User: How can a small helical binder grip a site that mixes oily helix faces with aromatic loops and scattered polar groups? The target is a bacterial coenzyme Q-binding protein COQ10 START domain-containing protein.

Target sequence: MSEKIAVKGDWLVHADRAAVYAIISDFERMPEHFPRIAHAMKLLKREGQLLTLEAQAASFGKYFPKVKIKLEVELLPDRGYRCQTHNLSFNTRGDEELLLSDAPEGTRIEYTYYVALQYPLFLPLYAWLTRKLALPFWKHSFIDRLEEILNPQPR

Starting binder: GEEARRRRRRVFRLFLRAVRKLIKEVEEVLKDDDDDDDDDDDGDDRFQYYYNEAQFLFNQFPELWKRAR

Backbone model:
């Protein structure tokens, strides 16, 4: 088993936990909720709280418009989810966990992305790049979007 | 053999050059956006672009290394 480094995000959304969970757990509507992350999503299999899905990823931009990702999701009712991803186009894998808890002004989101490399000599550098590049993208594309959905601003 | 060692050294040098180039580009992007972490301008899209490059680079090295053996 390869070494792993946990890269963590910690954010607040100004909505109650049930409302947040209802959005983040609805993976089939991810293209509607989070268009910067997915263009399309198809549910392949559901076994209780376990979902297998295939996404057409949006996060690779105009240079890689047809990236397909397989997701294995474990829903944690009202608490979040765990997700394993397999990027079928580039044969890379991801492992992530998102956990919700109550906060005085809304819901706290603790996001963890586990980075690993087959040759771990460069793993600390890769983890640093993940913190500096991927976390801001995830905040913008997921957390800020979630806030917009749950607290729409008047024009 | 000695030829295999020369190929591995060349692969490693090319990889290190790519890593240095990526780090330089990342440092420039981070300096341009250092004042506003929650800004939803196009800066975060460039972050994902360079992170995608990092993912390719660090996950392709094992394949390049195997082919040089």

Advisor: It must cover greasy surface without stranding polar groups. The structures and outcomes here are all computed, not measured in an assay.

User: Suppose F47R+F56M goes into the binder. What happens?

Advisor: Binding likely improves, making this the running best. In the binder's third helix, Arg47 keeps phenylalanine's contacts with target Leu133 and Pro136, and Met56 retains target Phe90 but loses Phe64. The salt bridge to target Arg36 passes from binder Asp45 to Asp41. Neither mutation alone can be credited.

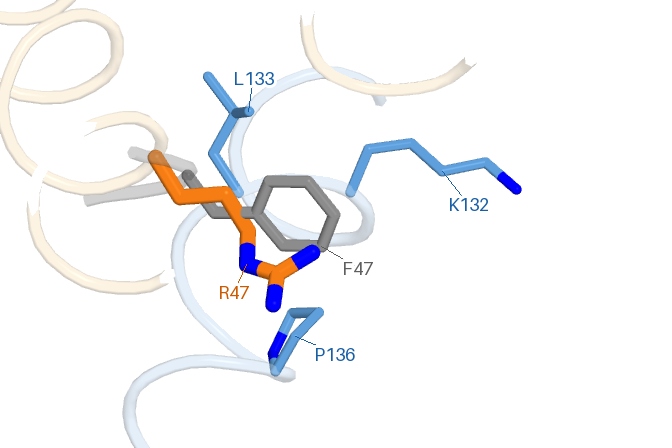
F47R near target Lys132, Leu133 and Pro136, with the old side chain gray, the new orange and target residues blue. Dashes in these pictures mark polar contacts in a single prediction; the text goes by what most predictions agree on, which may be fewer bonds.

User: Does D40Y+Y51I sacrifice binding strength?

Advisor: Yes, a large loss is predicted. Binder position 40 has no stable contact either way. Isoleucine keeps target Leu133 and Ala134 but gives up Tyr126, Leu129 and the hydrogen bond to Thr130, probably because it lacks tyrosine's reach and hydroxyl.

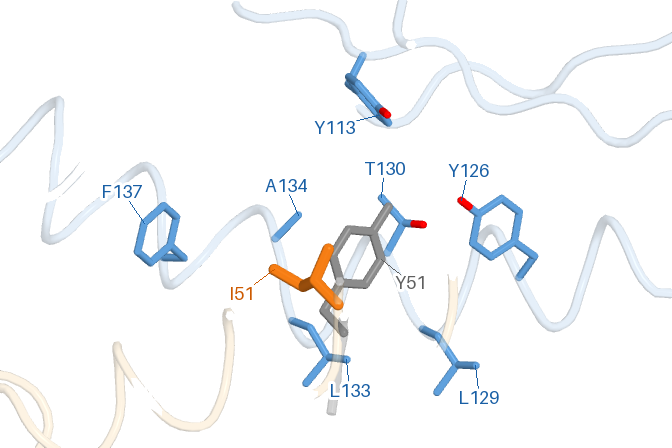
Y51I near target Tyr126, Thr130 and Leu133.

User: Would I23V+R47Q+F61W make a weaker binder?

Advisor: Yes, weaker in the prediction. Binder Val23 still meets target Leu125, and Trp61 meets target Tyr119. However, Gln47 loses target Pro136, and binder Trp65 leaves Tyr119, perhaps displaced by the larger neighboring ring.

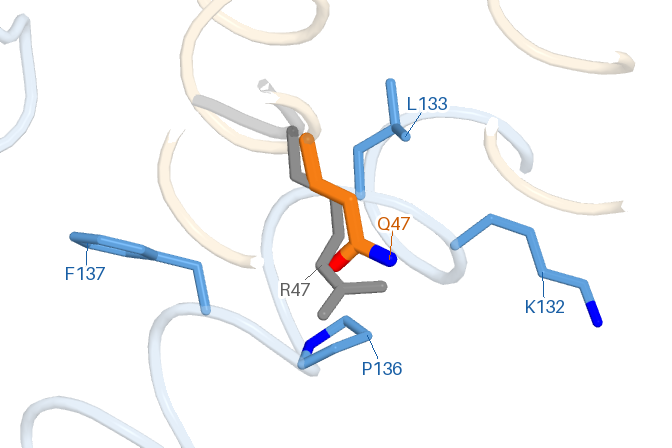
R47Q near target Leu133 and Pro136.

User: Suppose we introduce F15P+D45H+R47F?

Advisor: Binding probably weakens greatly, and no reliable bound arrangement emerges. Proline replaces a ring touching target Phe122 and may disrupt the binder's first helix. It is the likeliest culprit, since the starting binder accommodates Phe47.

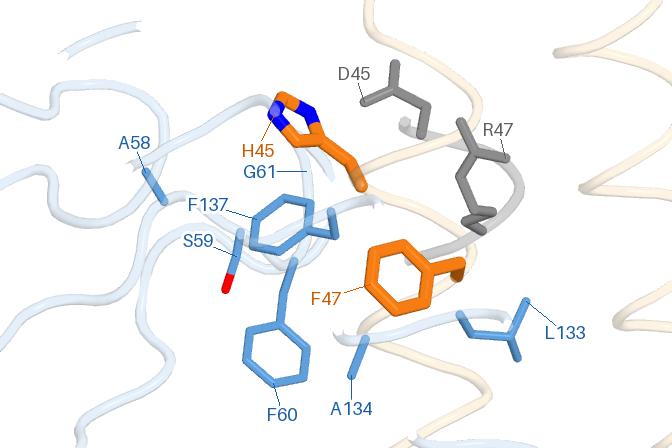
R47F and D45H near target Phe60, Leu133 and Phe137.

User: Does F15L+D41N+F58L cost strength?

Advisor: Yes, predicted strength falls. Binder Leu15 keeps target Phe122, but neutral Asn41 forfeits the salt bridge to target Arg36, and the smaller Leu58 no longer reaches target Leu125. Either loss could matter.

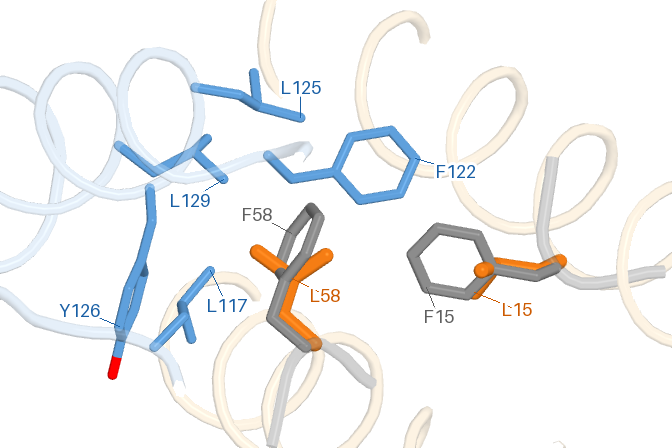
F58L and F15L near target Phe122, Leu125 and Tyr126.

User: Is the binder weaker with I23V+P62A?

Advisor: It is predicted to be stronger, in fact, and becomes the running best. Val23 and Ala62 preserve contacts with target Leu125, Gln118 and Tyr119, while binder Tyr51 gains a hydrogen bond to target Tyr126. Removing proline may relax the third helix.

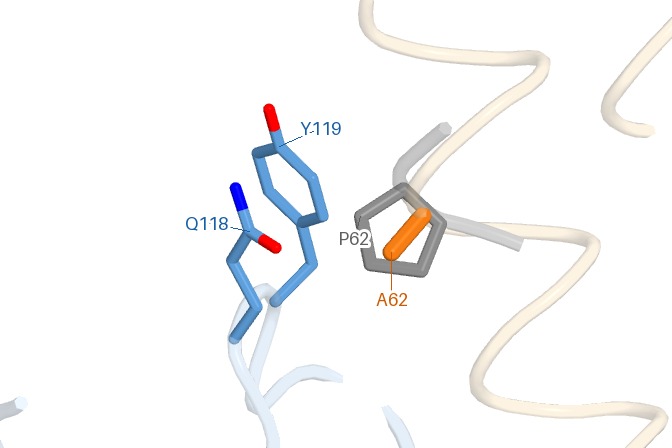
P62A near target Gln118 and Tyr119.

User: What happens with R10Q+Y51F+F58M?

Advisor: Binding would probably weaken. Binder position 10 makes no lasting contact. Phe51 lacks the hydroxyl for hydrogen bonds to target Tyr126 and Thr130, and Met58 loses target Leu125 and Leu129, suggesting a poorer fit along that helix.

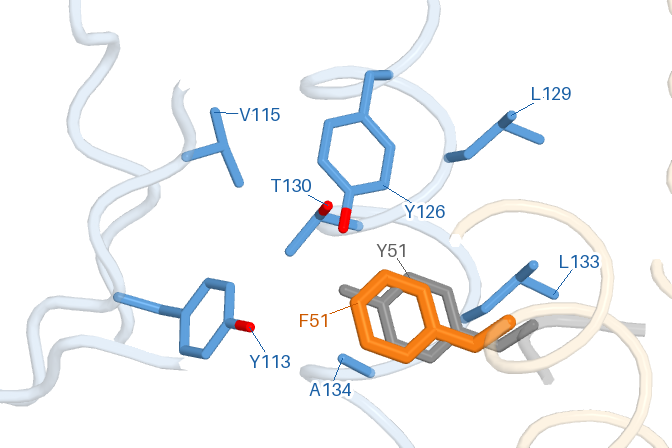
Y51F near target Tyr126, Thr130 and Ala134.

User: Does D44A+N52Q+E53K sacrifice strength?

Advisor: No, predicted strength improves, giving a new running best. Binder Gln52 keeps its aromatic neighbors and adds hydrogen bonds to the backbone of target Ala58 and Phe60, plausibly through its extra length. Ala44 gives up a hydrogen bond to target His140, but binder Asp41 gains one. Position 53 still only grazes target Phe64.

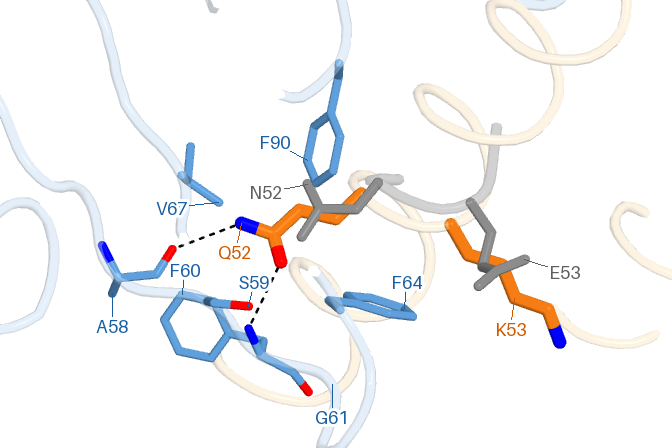
N52Q and E53K near target Ala58, Phe60 and Phe64.

User: Would V26W+D41Q+Q48M weaken the binder?

Advisor: Yes, greatly, by prediction. Binder Trp26 loses valine's contacts with target Trp128 and Leu129, perhaps because its bulk pushes the first helix away. Gln41 loses the salt bridge to target Arg36, and Met48 trades target Phe60 for Ala134.

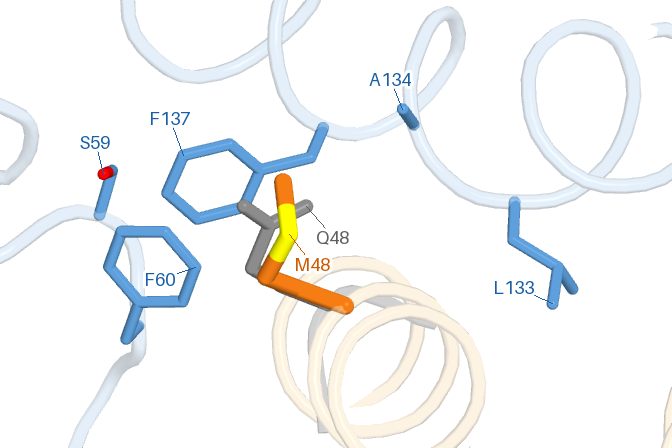
Q48M near target Phe60, Ala134 and Phe137.

User: Suppose the binder takes L22F+R47P?

Advisor: Binding likely drops sharply. Binder Phe22 makes fuller contact with target Leu129, but Pro47 loses target Pro136 and arginine's hydrogen bond to the backbone of target Lys132. Proline may also distort the third helix, as binder Asp41 sheds contacts too.

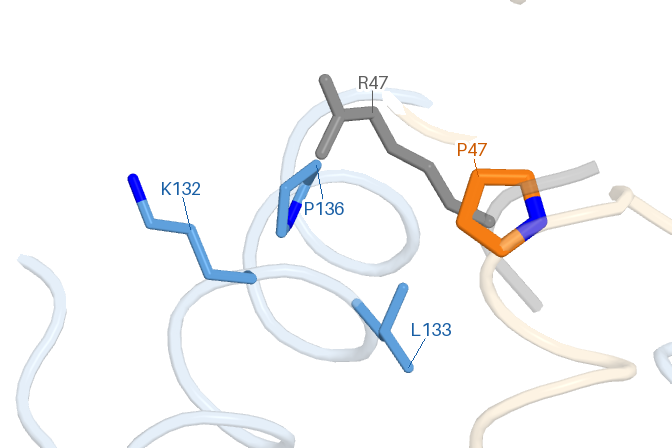
R47P near target Lys132, Leu133 and Pro136.

User: Does D39Y+A54L give up strength?

Advisor: Yes, a loss is predicted. Binder Tyr39 adds target Pro136, and Leu54 adds target Tyr126 and Leu129. Yet binder Tyr51 loses its hydrogen bond to Tyr126, and Val26 leaves target Trp128, so the added bulk may crowd existing contacts.

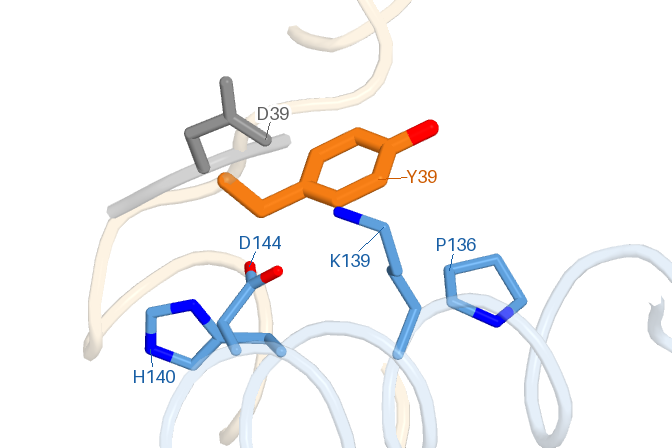
D39Y near target Pro136 and His140.

User: Is L30R+Y51F+Q52I a weaker binder?

Advisor: Yes, it is expected to be. Binder Arg30 loses target Trp128 and puts positive charge beside target Lys132. Phe51 and Ile52 keep their nonpolar contacts but lose their hydrogen bonds, suggesting that oily contact alone is insufficient here.

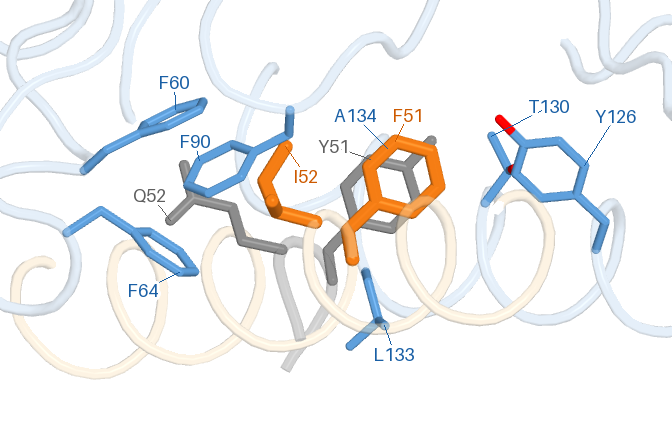
Y51F and Q52I near target Phe60, Tyr126 and Thr130.

User: Suppose we make N59S+K66T?

Advisor: Probably little change, so the running best stays. Binder Ser59 hydrogen-bonds to the backbone of target Phe90, and Thr66 to target Tyr119. Binder Gln55 loses target Phe90 and Thr92, possibly offsetting those gains.

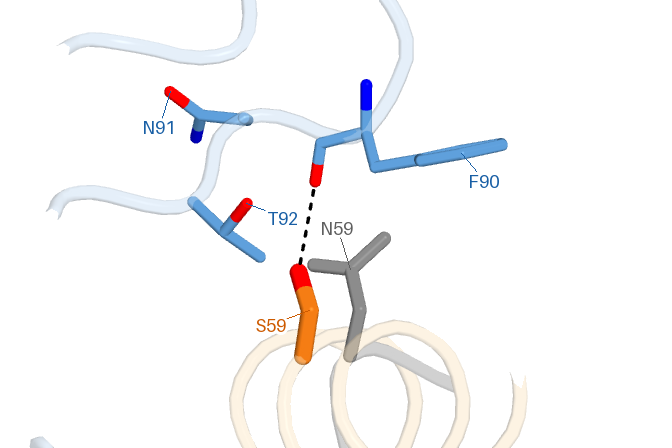
N59S near target Phe90 and Thr92.

User: Does Q48L+Q52N sacrifice strength?

Advisor: No, predicted strength is preserved, though the pair is not kept. Binder Leu48 holds target Phe137, and Asn52 hydrogen-bonds to the backbone of target Ala58 and Ser59. Either amide can apparently serve this loop, so length alone may not explain the earlier gain.

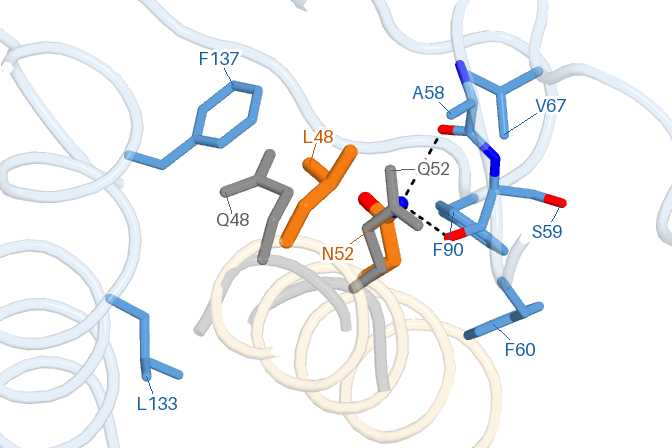
Q52N and Q48L near target Ala58, Ser59 and Phe137.

User: Would F15Y+V23S weaken the binder?

Advisor: Yes, in the prediction. Binder Tyr15 loses stable contact with target Phe122, and Ser23 only brushes target Leu125. Both add hydroxyls to a face that seems to prefer hydrocarbon.

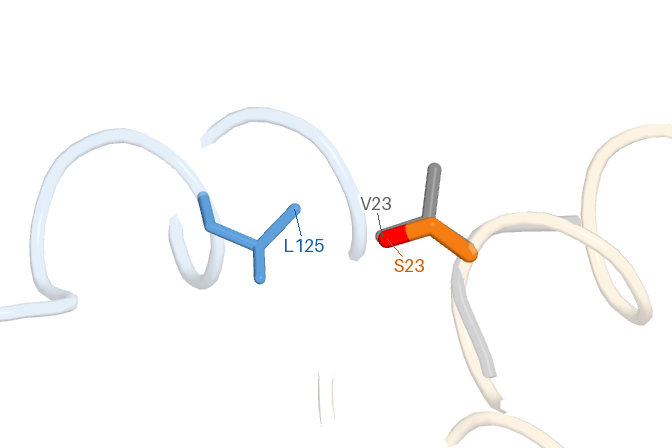
V23S near target Leu125.

User: What happens with R47Q+F58W?

Advisor: Likely little change, and the running best stands. Binder Gln47 keeps target Leu133 and Pro136 while moving its backbone hydrogen bond from target Lys132 to Phe137. Trp58 loses target Phe122 but retains Leu125 and bonds to Leu121's backbone, so a larger ring seems to fit.

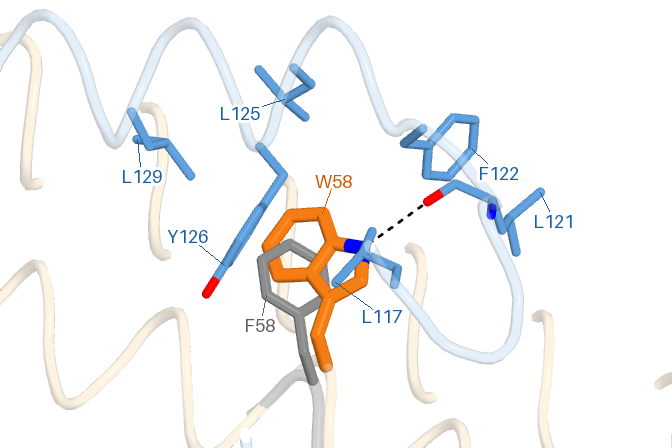
F58W near target Leu121, Phe122 and Leu125.

User: Does D45Q+R47L+F61Y cost strength?

Advisor: Yes, predicted strength declines. Binder Gln45 loses aspartate's salt bridge to target Arg36, which is present in the running best. Leu47 loses target Pro136 and the hydrogen bond to Lys132, and Tyr61 hardly reaches target Tyr119. Any of these could contribute.

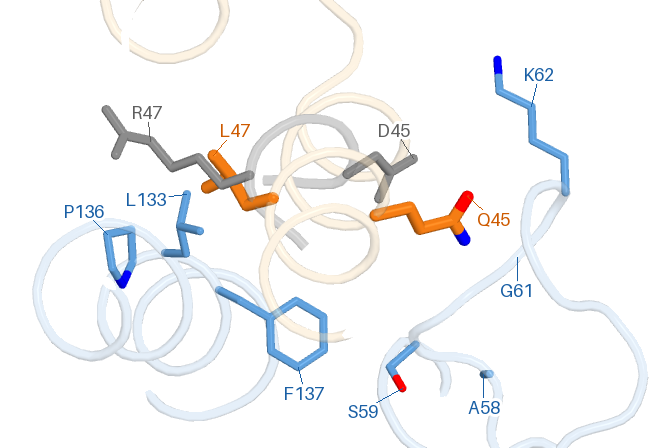
D45Q and R47L near target Gly61, Leu133 and Pro136.

User: Is the binder weaker with F12M+A44M+N59W?

Advisor: No, it is predicted to be equivalent, and is not kept. Binder Met44 adds target Pro136 and Phe137, Met12 loses target Leu121, and Trp59 stays against target Phe90. Binder Gln52 loses target Phe60 and Phe90, so gains and losses may cancel.

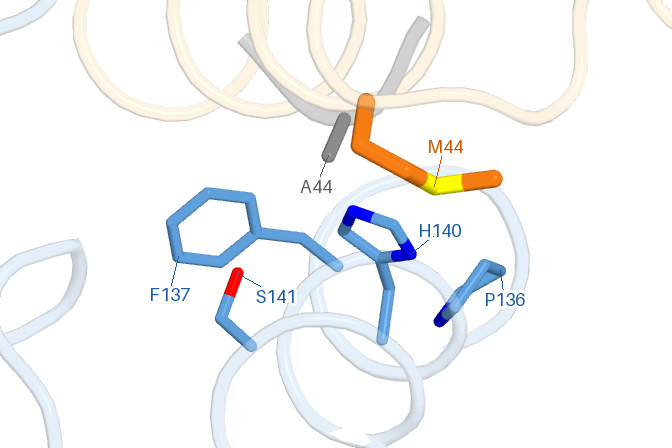
A44M near target Pro136, Phe137 and His140.

User: Which design is best overall?

Advisor: The one carrying I23V+D44A+F47R+N52Q+E53K+F56M+P62A, predicted to bind far better than the start.

Its sequence: GEEARRRRRRVFRLFLRAVRKLVKEVEEVLKDDDDDDDDDDDGADRRQYYYQKAQMLFNQFAELWKRAR

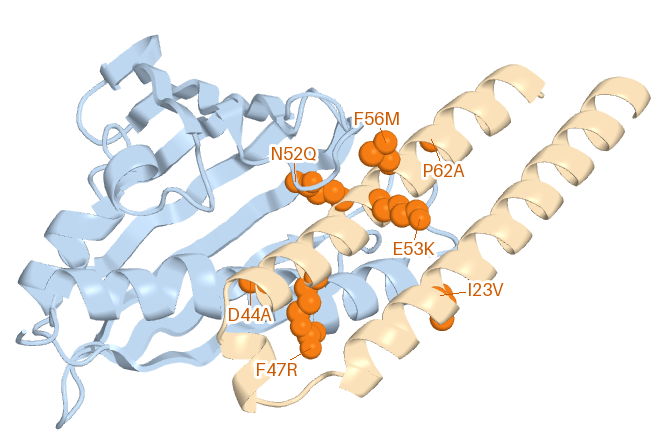
The final complex, with the target pale blue, the binder pale orange and side chains that differ from the start as orange spheres.

User: What does this target want from a binder?

Advisor: Every trial combines mutations, so single-position preferences are inferences. The predictions favor tyrosine at binder position 51, bonding to target Tyr126 and Thr130, and a large aromatic at 58 that reaches target Leu125. They favor an amide at 52 for the target's loop backbone, aspartates at 41 and 45 for target Arg36, and arginine, or possibly glutamine, at 47. Binder positions 15, 23, 26 and 30 suit nonpolar side chains against target Phe122, Leu125 and Trp128, while 44 and 59 appear tolerant.

The predictions disfavor proline within the binder's helices, hydroxyls at 15 and 23, added bulk at 26 or 54, positive charge beside target Lys132 at position 30, and stripping the hydrogen-bonding groups from 51 and 52.